User: An arginine on one strand of my target, the copper chaperone PCu(A)C from Arenimonas, meets all three CDRs of a nanobody.

Target (possibly a single domain): MLAGYALLRNRCATPQSVRSVASQDFAATTMHETLVENGVSRMREVAAVTIPAGGIATFQPGGRHLMLMRPKRALHTGDRVVLRFKLVDGREVRADFVIREQAPK

Starting nanobody: QVQLVESGGGLVQAGGSLRLSCAASGFTFSNAIVGWYRQAPGKEREFVAAIDLSDGSTYYADSVKGRFTISRDNAKNTVYLQMNSLKPEDTAVYYCAVYRYTPYGLILSGGYWGQGTQVTVSS

Co-folded model of the target and the binder:
């Protein structure tokens, strides 16, 4: 299981929402957020991430992140994977990701 | 090969100012977004500010709007975060990250992160 981090930039005049993420290199990919309940951190899957018109949304350590599960091949630092982000309006956007060591907390 | 170094942190009184720097080496800032994030002890890392180096657009978290300004100096390959009117709740380790545009436009790949610089605002 890998965590994916990104910054999403929306250059459009209308809000854009990502409803799902997929990759040919992983059997499952989901978007999650961290919740704190009674002092305990939990991850919860989110159905969509909205990027304001002309704005950004981020995935970062300790916050919202991508969960990349059950790799279909061995992955090493420096390997490239492609993620496909499906928008609520049906468009699909591809992004290249590089496998890296996780940033320190 | 790509390295980001944050600097400019320190101890400051409430109401004071600091300027943080994020200097890049092994990478020339272009067609990228540089972001500042912060993490207080026991809390999640949160977004602070970003600048899109392709068109100069800037973005700020609501909690810092009007107090913090992100800017760049292309000659020094450096991005700055000017923090004014600092409050004790601004106390955190501040990280910069750089995200390159993908060939597909809307979504950037995972970023390069620095090691962070401590900012402490005393009341």
């Amino acid at each position: 299981m890998l965590a994916g981090y990104a910054l999403l930039r929306n250059r459009c005049a209308t809000p854009q929402s990502v409803r799902s993420v997929a990759s040919q290199d992983f059997a499952a990919t989901t978007m999650h957020e961290t919740l704190v309940e009674n002092g305990v951190s939990r991850m919860r899957e989110v159905a969509a991430v909205t990027i304001p018109a002309g704005g950004i949304a981020t995935f970062q350590p300790g916050g919202r992140h991508l969960m990349l599960m059950r790799p279909k091949r061995a992955l090493h630092t420096g390997d490239r994977v492609v993620l496909r982000f499906k928008l609520v309006d049906g468009r699909e956007v591809r992004a290249d990701f590089v496998i890296r060591e996780q940033a320190p907390k | 090969q790509v390295q980001l170094v944050e600097s400019g942190g320190g101890l400051v009184q409430a109401g004071g100012s600091l300027r943080l720097s994020c200097a890049a080496s092994g990478f020339t800032f272009s067609n990228a977004i540089v972001g500042w994030y912060r993490q207080a002890p026991g809390k999640e890392r949160e977004f602070v500010a970003a600048i899109d180096l392709s068109d100069g657009s800037t973005y700020y978290a609501d909690s810092v709007k009007g107090r913090f300004t992100i800017s760049r100096d292309n000659a020094k390959n450096t991005v700055y975060l000017q923090m004014n009117s600092l409050k004790p709740e601004d106390t955190a380790v501040y990280y910069c990250a750089v995200y390159r545009y993908t060939p597909y436009g809307l979504i950037l790949s995972g970023g390069y992160w620095g090691q962070g610089t401590q900012v402490t605002v005393s009341s």

How does the interface look?

Expert: That arginine is R9, with both chains numbered sequentially rather than by an antibody scheme. The nanobody's CDR3 pairs with the backbone at target Y5, L7 and R9, CDR2 offers aspartates to target R9 and R11, and the framework lies near target Q60. All structures and outcomes here are computed predictions of the interface, not measurements.

User: What does Y101D/Y104I/L108P do in the nanobody's CDR3?

Expert: It ranks lower, with no reliable placement on the target. Y101 hydrogen-bonds to target R11, Y104 rests on target R94, and L108 pairs with the backbone of target L7. Proline lacks a backbone NH and could disrupt that pairing, but no change is isolated.

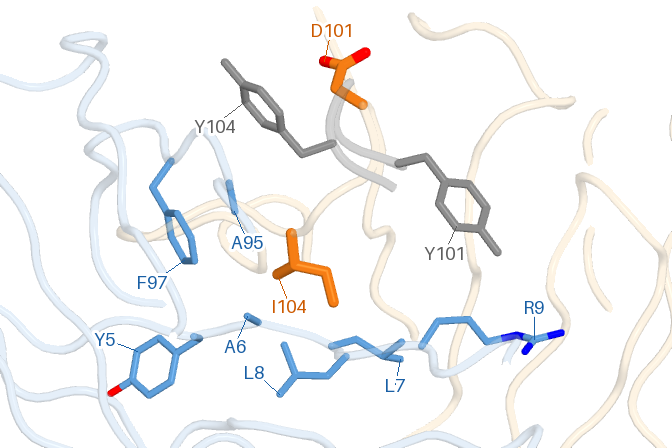
Y104I and Y101D overlaid on the earlier pose near target L7, R9 and A95, with old side chains gray, new ones orange and target residues blue. In every panel, a dashed line is a polar contact in that particular model; the text goes by what most predictions agree on, which may be fewer bonds.

User: And S57T/Y104F/L106M?

Expert: The modelled interface improves, making this the baseline. In CDR2, T57 loses serine's hydrogen bond to target R9. F104 touches target A95 as well as R94, while M106 keeps the backbone pairing with R9 and the contact with target V93. Binder Y99 and S109 gain hydrogen bonds to the target backbone. The credit belongs to the set.

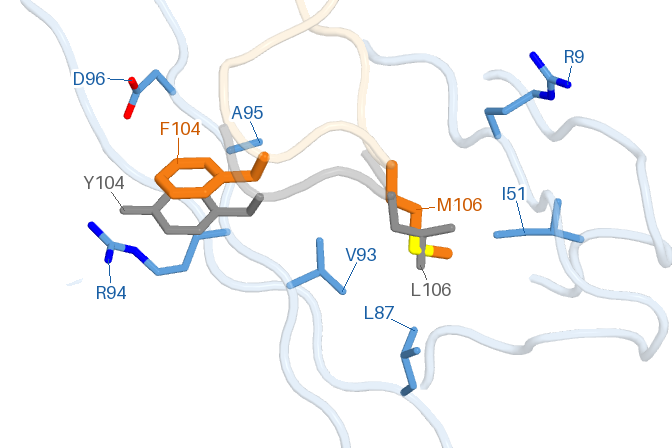
L106M and Y104F beside target R9, V93, R94 and A95.

User: What about S54D/Y112F?

Expert: It ranks far lower and has no dependable pose. In the baseline, S54 in CDR2 only grazes target R11, and Y112 in CDR3 lies against target R100. An added charge and a lost hydroxyl arrive together, and the contacts do not explain the result.

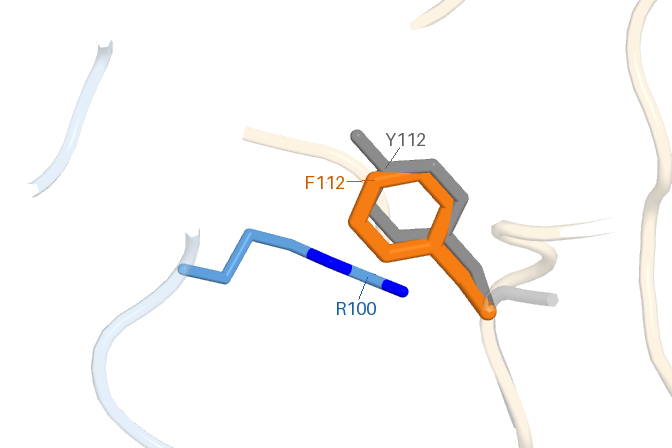
Y112F overlaid on the earlier pose beside target R100.

User: How does I33S/S54H fare?

Expert: It is a large predicted loss, with no trustworthy binding mode. I33 in CDR1 covers target L7 and R9, which a small, polar serine would probably do poorly. The bulkier H54 near target R11 may also contribute.

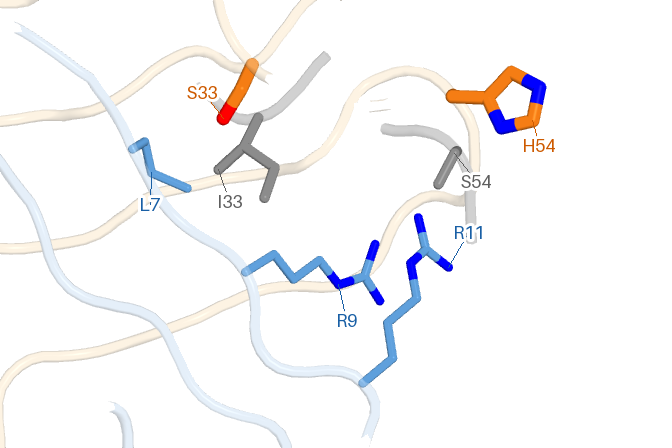
I33S and S54H near target L7, R9 and R11.

User: And I107V/G111P, both in CDR3?

Expert: This design ranks higher and becomes the baseline. The shorter V107 retains target L8, F85 and A95 and trades V93 for F97, staying in a hydrophobic patch. G111 has a backbone hydrogen bond to target R100, whereas P111 only brushes that area here. Proline may stiffen the loop, though either change could be responsible.

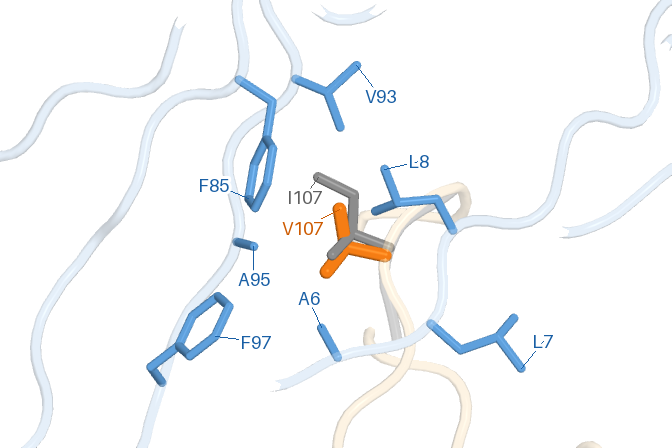
I107V among target L8, F85, V93, A95 and F97.

User: What happens with L108F?

Expert: The modelled interface deteriorates sharply. F108 keeps leucine's backbone pairing with target L7 and reaches R9, but binder S54 and Y101 lose hydrogen bonds to target R11. The ring may disturb how the arginines sit.

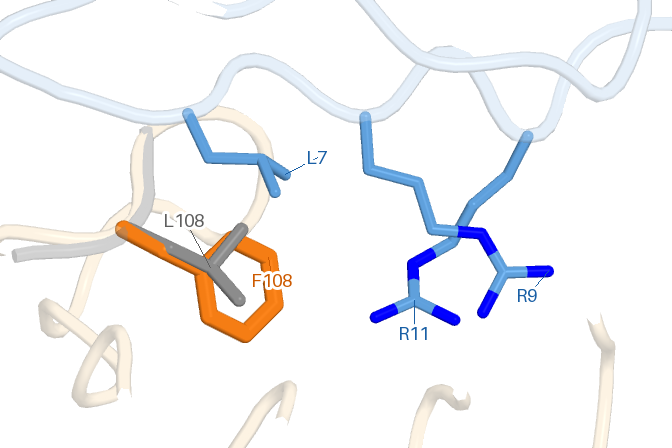
L108F beside target L7, R9 and R11.

User: What about F104N/G105D?

Expert: It is predicted to strengthen binding, so both changes carry forward. Where F104 leans on target R94, N104 hydrogen-bonds to its backbone and touches V93. G105 has no consistent contact, while D105 puts a negative charge near target R9 and R11. It touches them only lightly here, but charge attraction could help.

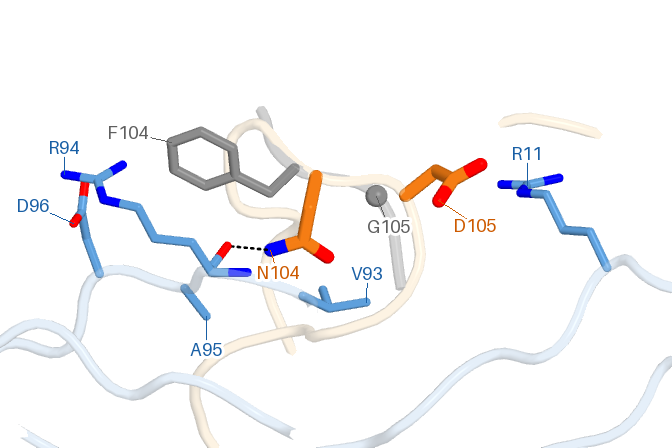
F104N and G105D near target R11, V93 and R94.

User: And D55K in CDR2?

Expert: It ranks better and is the new baseline. D55's salt bridge to target R11 gives way to two positive charges close together, and binder D52 loses its bridge to R11 too. Binder M106 gains contact with target L8, but the contacts do not really explain the gain.

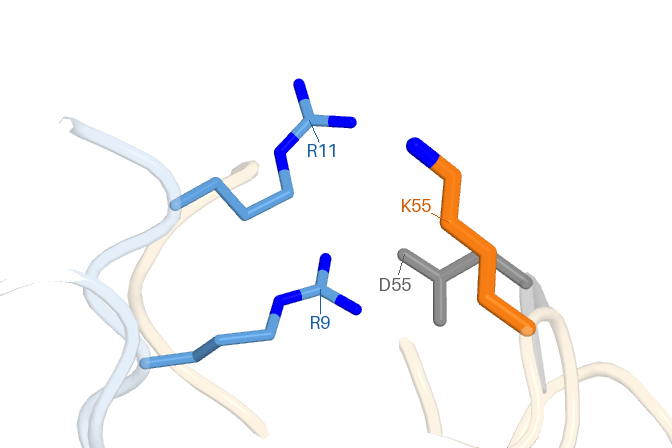
D55K beside target R9 and R11.

User: How about N104F/G110I?

Expert: It ranks far worse, without a credible pose. Phenylalanine cannot make N104's side-chain hydrogen bond to target R94, but it appears in earlier baselines. That casts suspicion on CDR3 position 110, where glycine skims target Y5, A6 and R100 and a branched residue may not fit the backbone's shape.

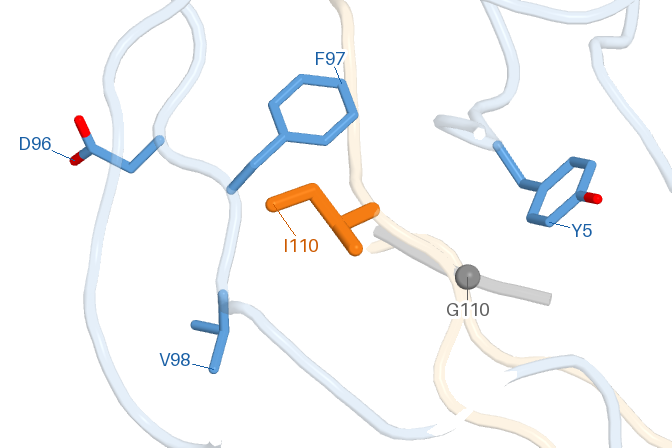
G110I near target Y5, F97 and V98.

User: What does N104V do?

Expert: The ranking is about level, and the baseline stays. Valine exchanges the hydrogen bond to target R94 for nonpolar contact with A95, so that bond seems dispensable.

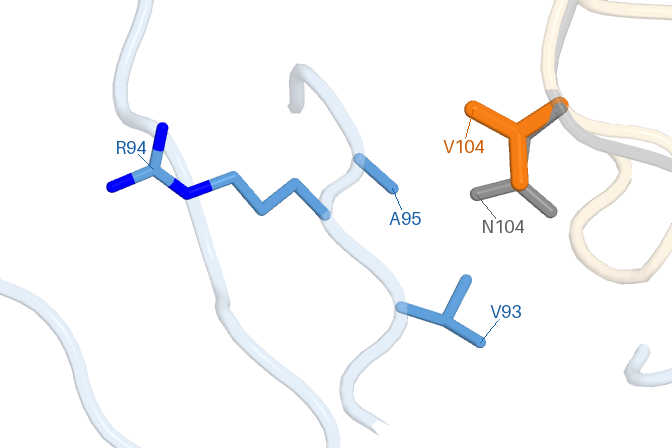
N104V beside target V93, R94 and A95.

User: And I33Y/P111F?

Expert: Predicted binding weakens greatly, and the placement is uncertain. In this baseline, I33 touches target L7, while P111 rests on target Y5 with a backbone hydrogen bond to R100. Either new ring could crowd its site.

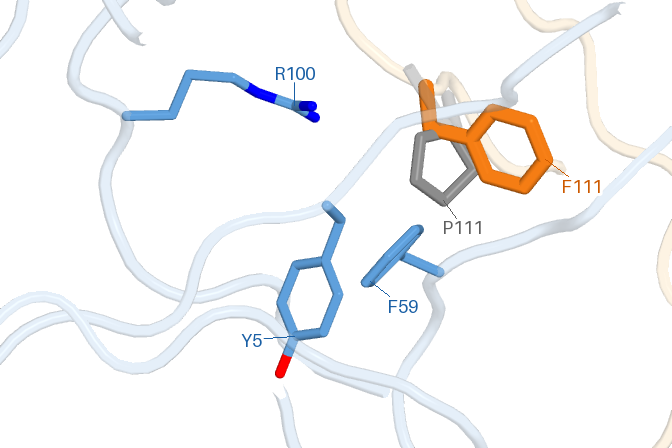
P111F overlaid on the earlier pose among target Y5, F59 and R100.

User: What about G110D?

Expert: It ranks far lower, with no dependable pose, although target R100 offers a positive charge nearby. Glycine contributes little contact, so its value probably lies in its small size or backbone freedom.

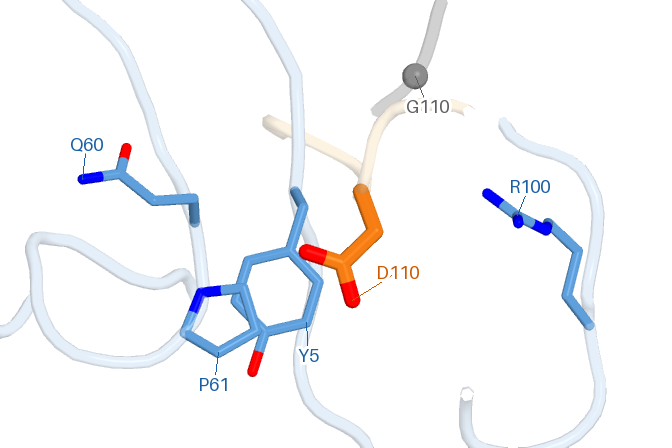
G110D overlaid on the earlier pose near target Y5, Q60 and R100.

User: And V107F/G110F?

Expert: The result is a large predicted loss, with no reliable placement. V107 sits among target L8, F85, A95 and F97, where a ring might be too big. Losing G110 could suffice, however, so F107 cannot be judged separately.

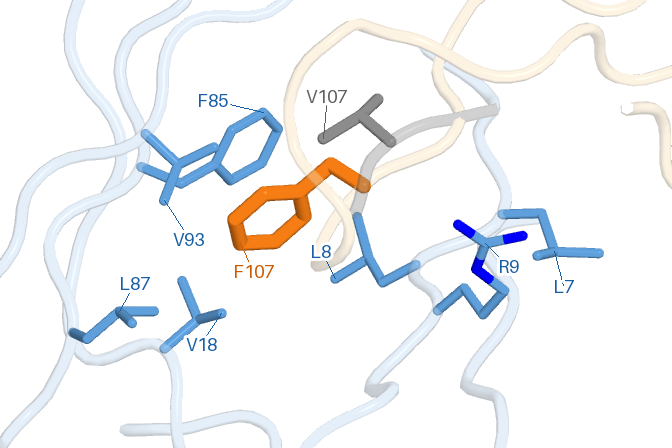
V107F among target L8, F85, L87 and V93.

User: How does I33M compare?

Expert: It ranks much worse. Methionine keeps isoleucine's contact with target L7 and adds I56, but binder Y101 loses its hydrogen bond to target R9, and framework E44 loses target T34 and S41. Despite new polar contacts with target R11, the compact, branched isoleucine seems to seat the nanobody better.

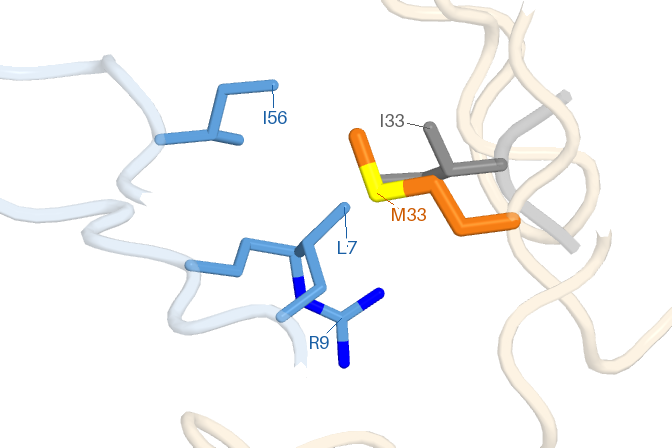
I33M beside target L7, R9 and I56.

User: What about A50W in CDR2?

Expert: The modelled interface deteriorates markedly. Alanine just grazes target I56, while tryptophan spreads across L7, I56 and T58. Framework F47 loses I56 and E44 loses target T34, suggesting that the ring displaces existing contacts.

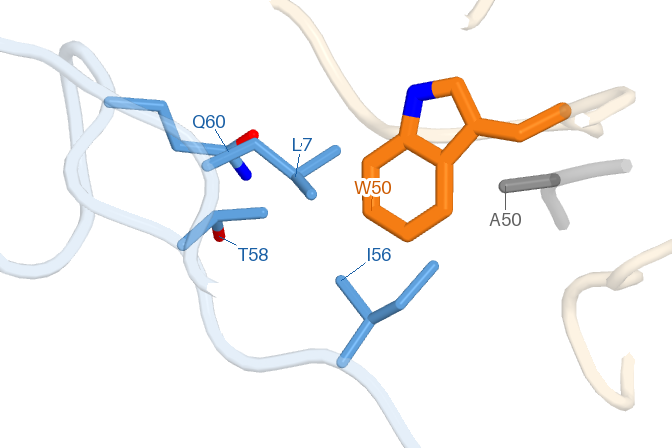
A50W against target L7, I56 and T58.

User: And G110L?

Expert: It is predicted to weaken binding substantially. Unlike glycine, leucine settles against target V98, but binder M106 loses target L8 and E44 loses its hydrogen bond to target S41. A side chain here may shift the loop even when it finds a partner.

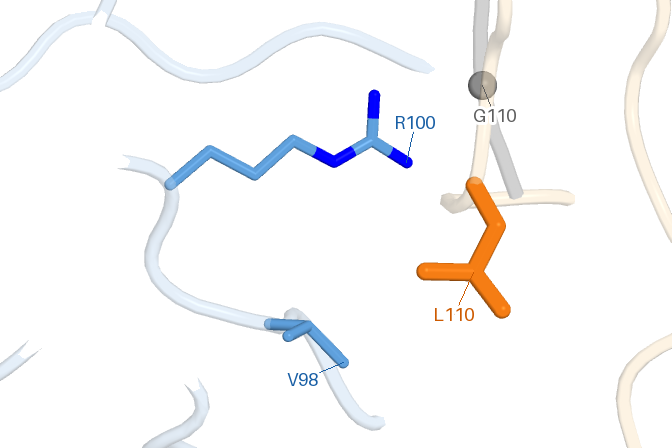
G110L near target V98 and R100.

User: What does Y101N/N104T do?

Expert: It makes little predicted difference, so the baseline stands. N101 keeps the hydrogen bond to target R9 without tyrosine's ring contact, and T104 touches target V93 instead of bonding to R94. CDR2 gains contacts with target R11, which may compensate.

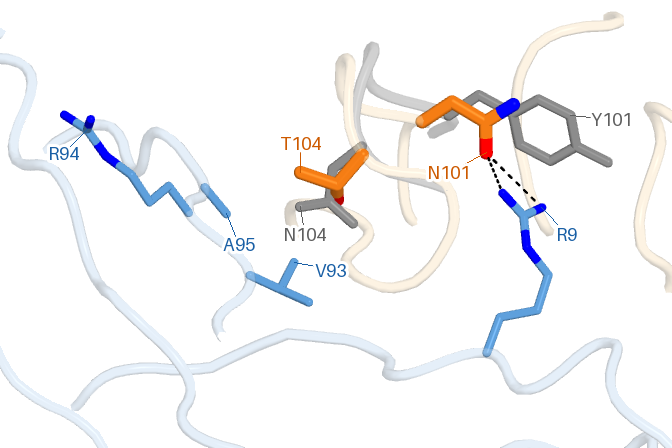
Y101N and N104T near target R9, V93 and R94.

User: And Y99F/N104R/P111L?

Expert: This design ranks far lower and lacks a trustworthy pose. F99 drops the hydroxyl from a ring lying on target A6 and L7, R104 brings positive charge near target R94, and L111 removes the proline against target Y5. Any of these could matter.

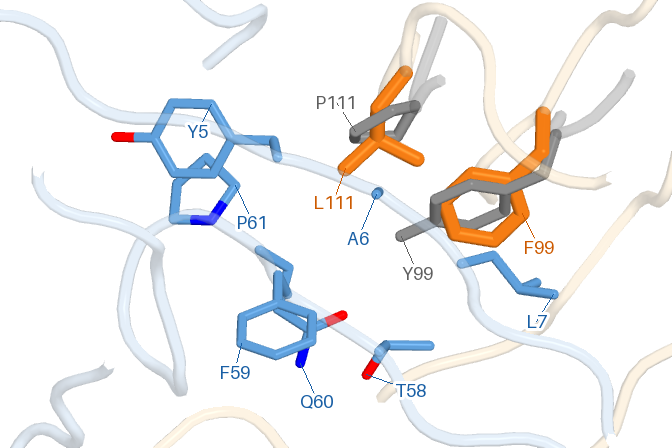
Y99F and P111L overlaid near target Y5, A6 and L7.

User: What about L108Y?

Expert: It brings a large predicted loss. Tyrosine retains leucine's backbone pairing with target L7 and its contacts with L7 and R9, but binder Y101 loses R9 altogether. As with phenylalanine, a ring here seems to interfere with neighboring contacts to the arginines.

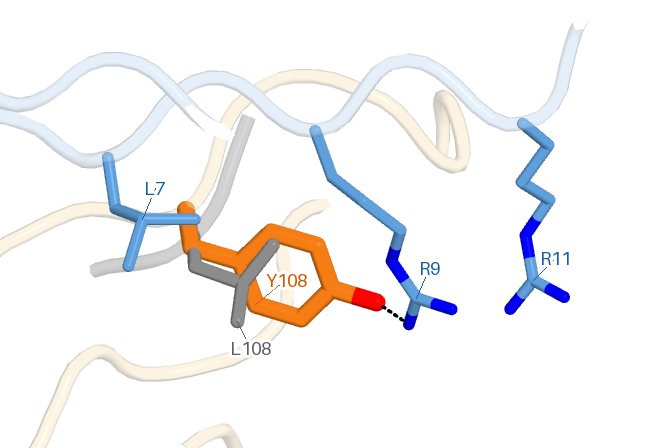
L108Y beside target L7, R9 and R11.

User: Which design is best overall?

Expert: The one carrying D55K/S57T/Y104N/G105D/L106M/I107V/G111P. It ranks far higher than the start, and its interface is confidently predicted.

Its sequence: QVQLVESGGGLVQAGGSLRLSCAASGFTFSNAIVGWYRQAPGKEREFVAAIDLSKGTTYYADSVKGRFTISRDNAKNTVYLQMNSLKPEDTAVYYCAVYRYTPNDMVLSGPYWGQGTQVTVSS

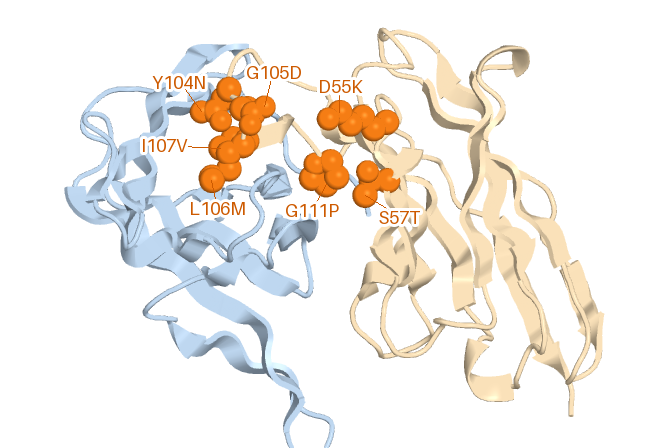
The whole final complex, with the target pale blue, the binder pale orange and side chains that differ from the start as orange spheres.

User: So what does this target want from a binder?

Expert: The predictions favor a CDR3 that pairs with the target's backbone at L7 and R9, through binder L108 and M106. They favor nonpolar, aliphatic side chains at 106 and 107, facing the patch around target L8, F85, V93 and F97. Target R9 takes acidic and polar partners: in the final model, binder D52 and D105 form salt bridges with it and Y101 hydrogen-bonds to it. D105 also bridges to target R11, yet lysine outranks aspartate at binder position 55, so opposite charge is not always preferred.

Binder Y99 and P111 cover target Y5 to L7, while framework Y37, E44, F47 and W113 support the other flank. Position 104 is permissive, with asparagine, valine and threonine in similarly ranked designs.

The predictions favor keeping I33, A50, L108 and G110, and avoiding methionine at 33, tryptophan at 50, aromatic rings at 108 and side chains at 110, even where they add contact.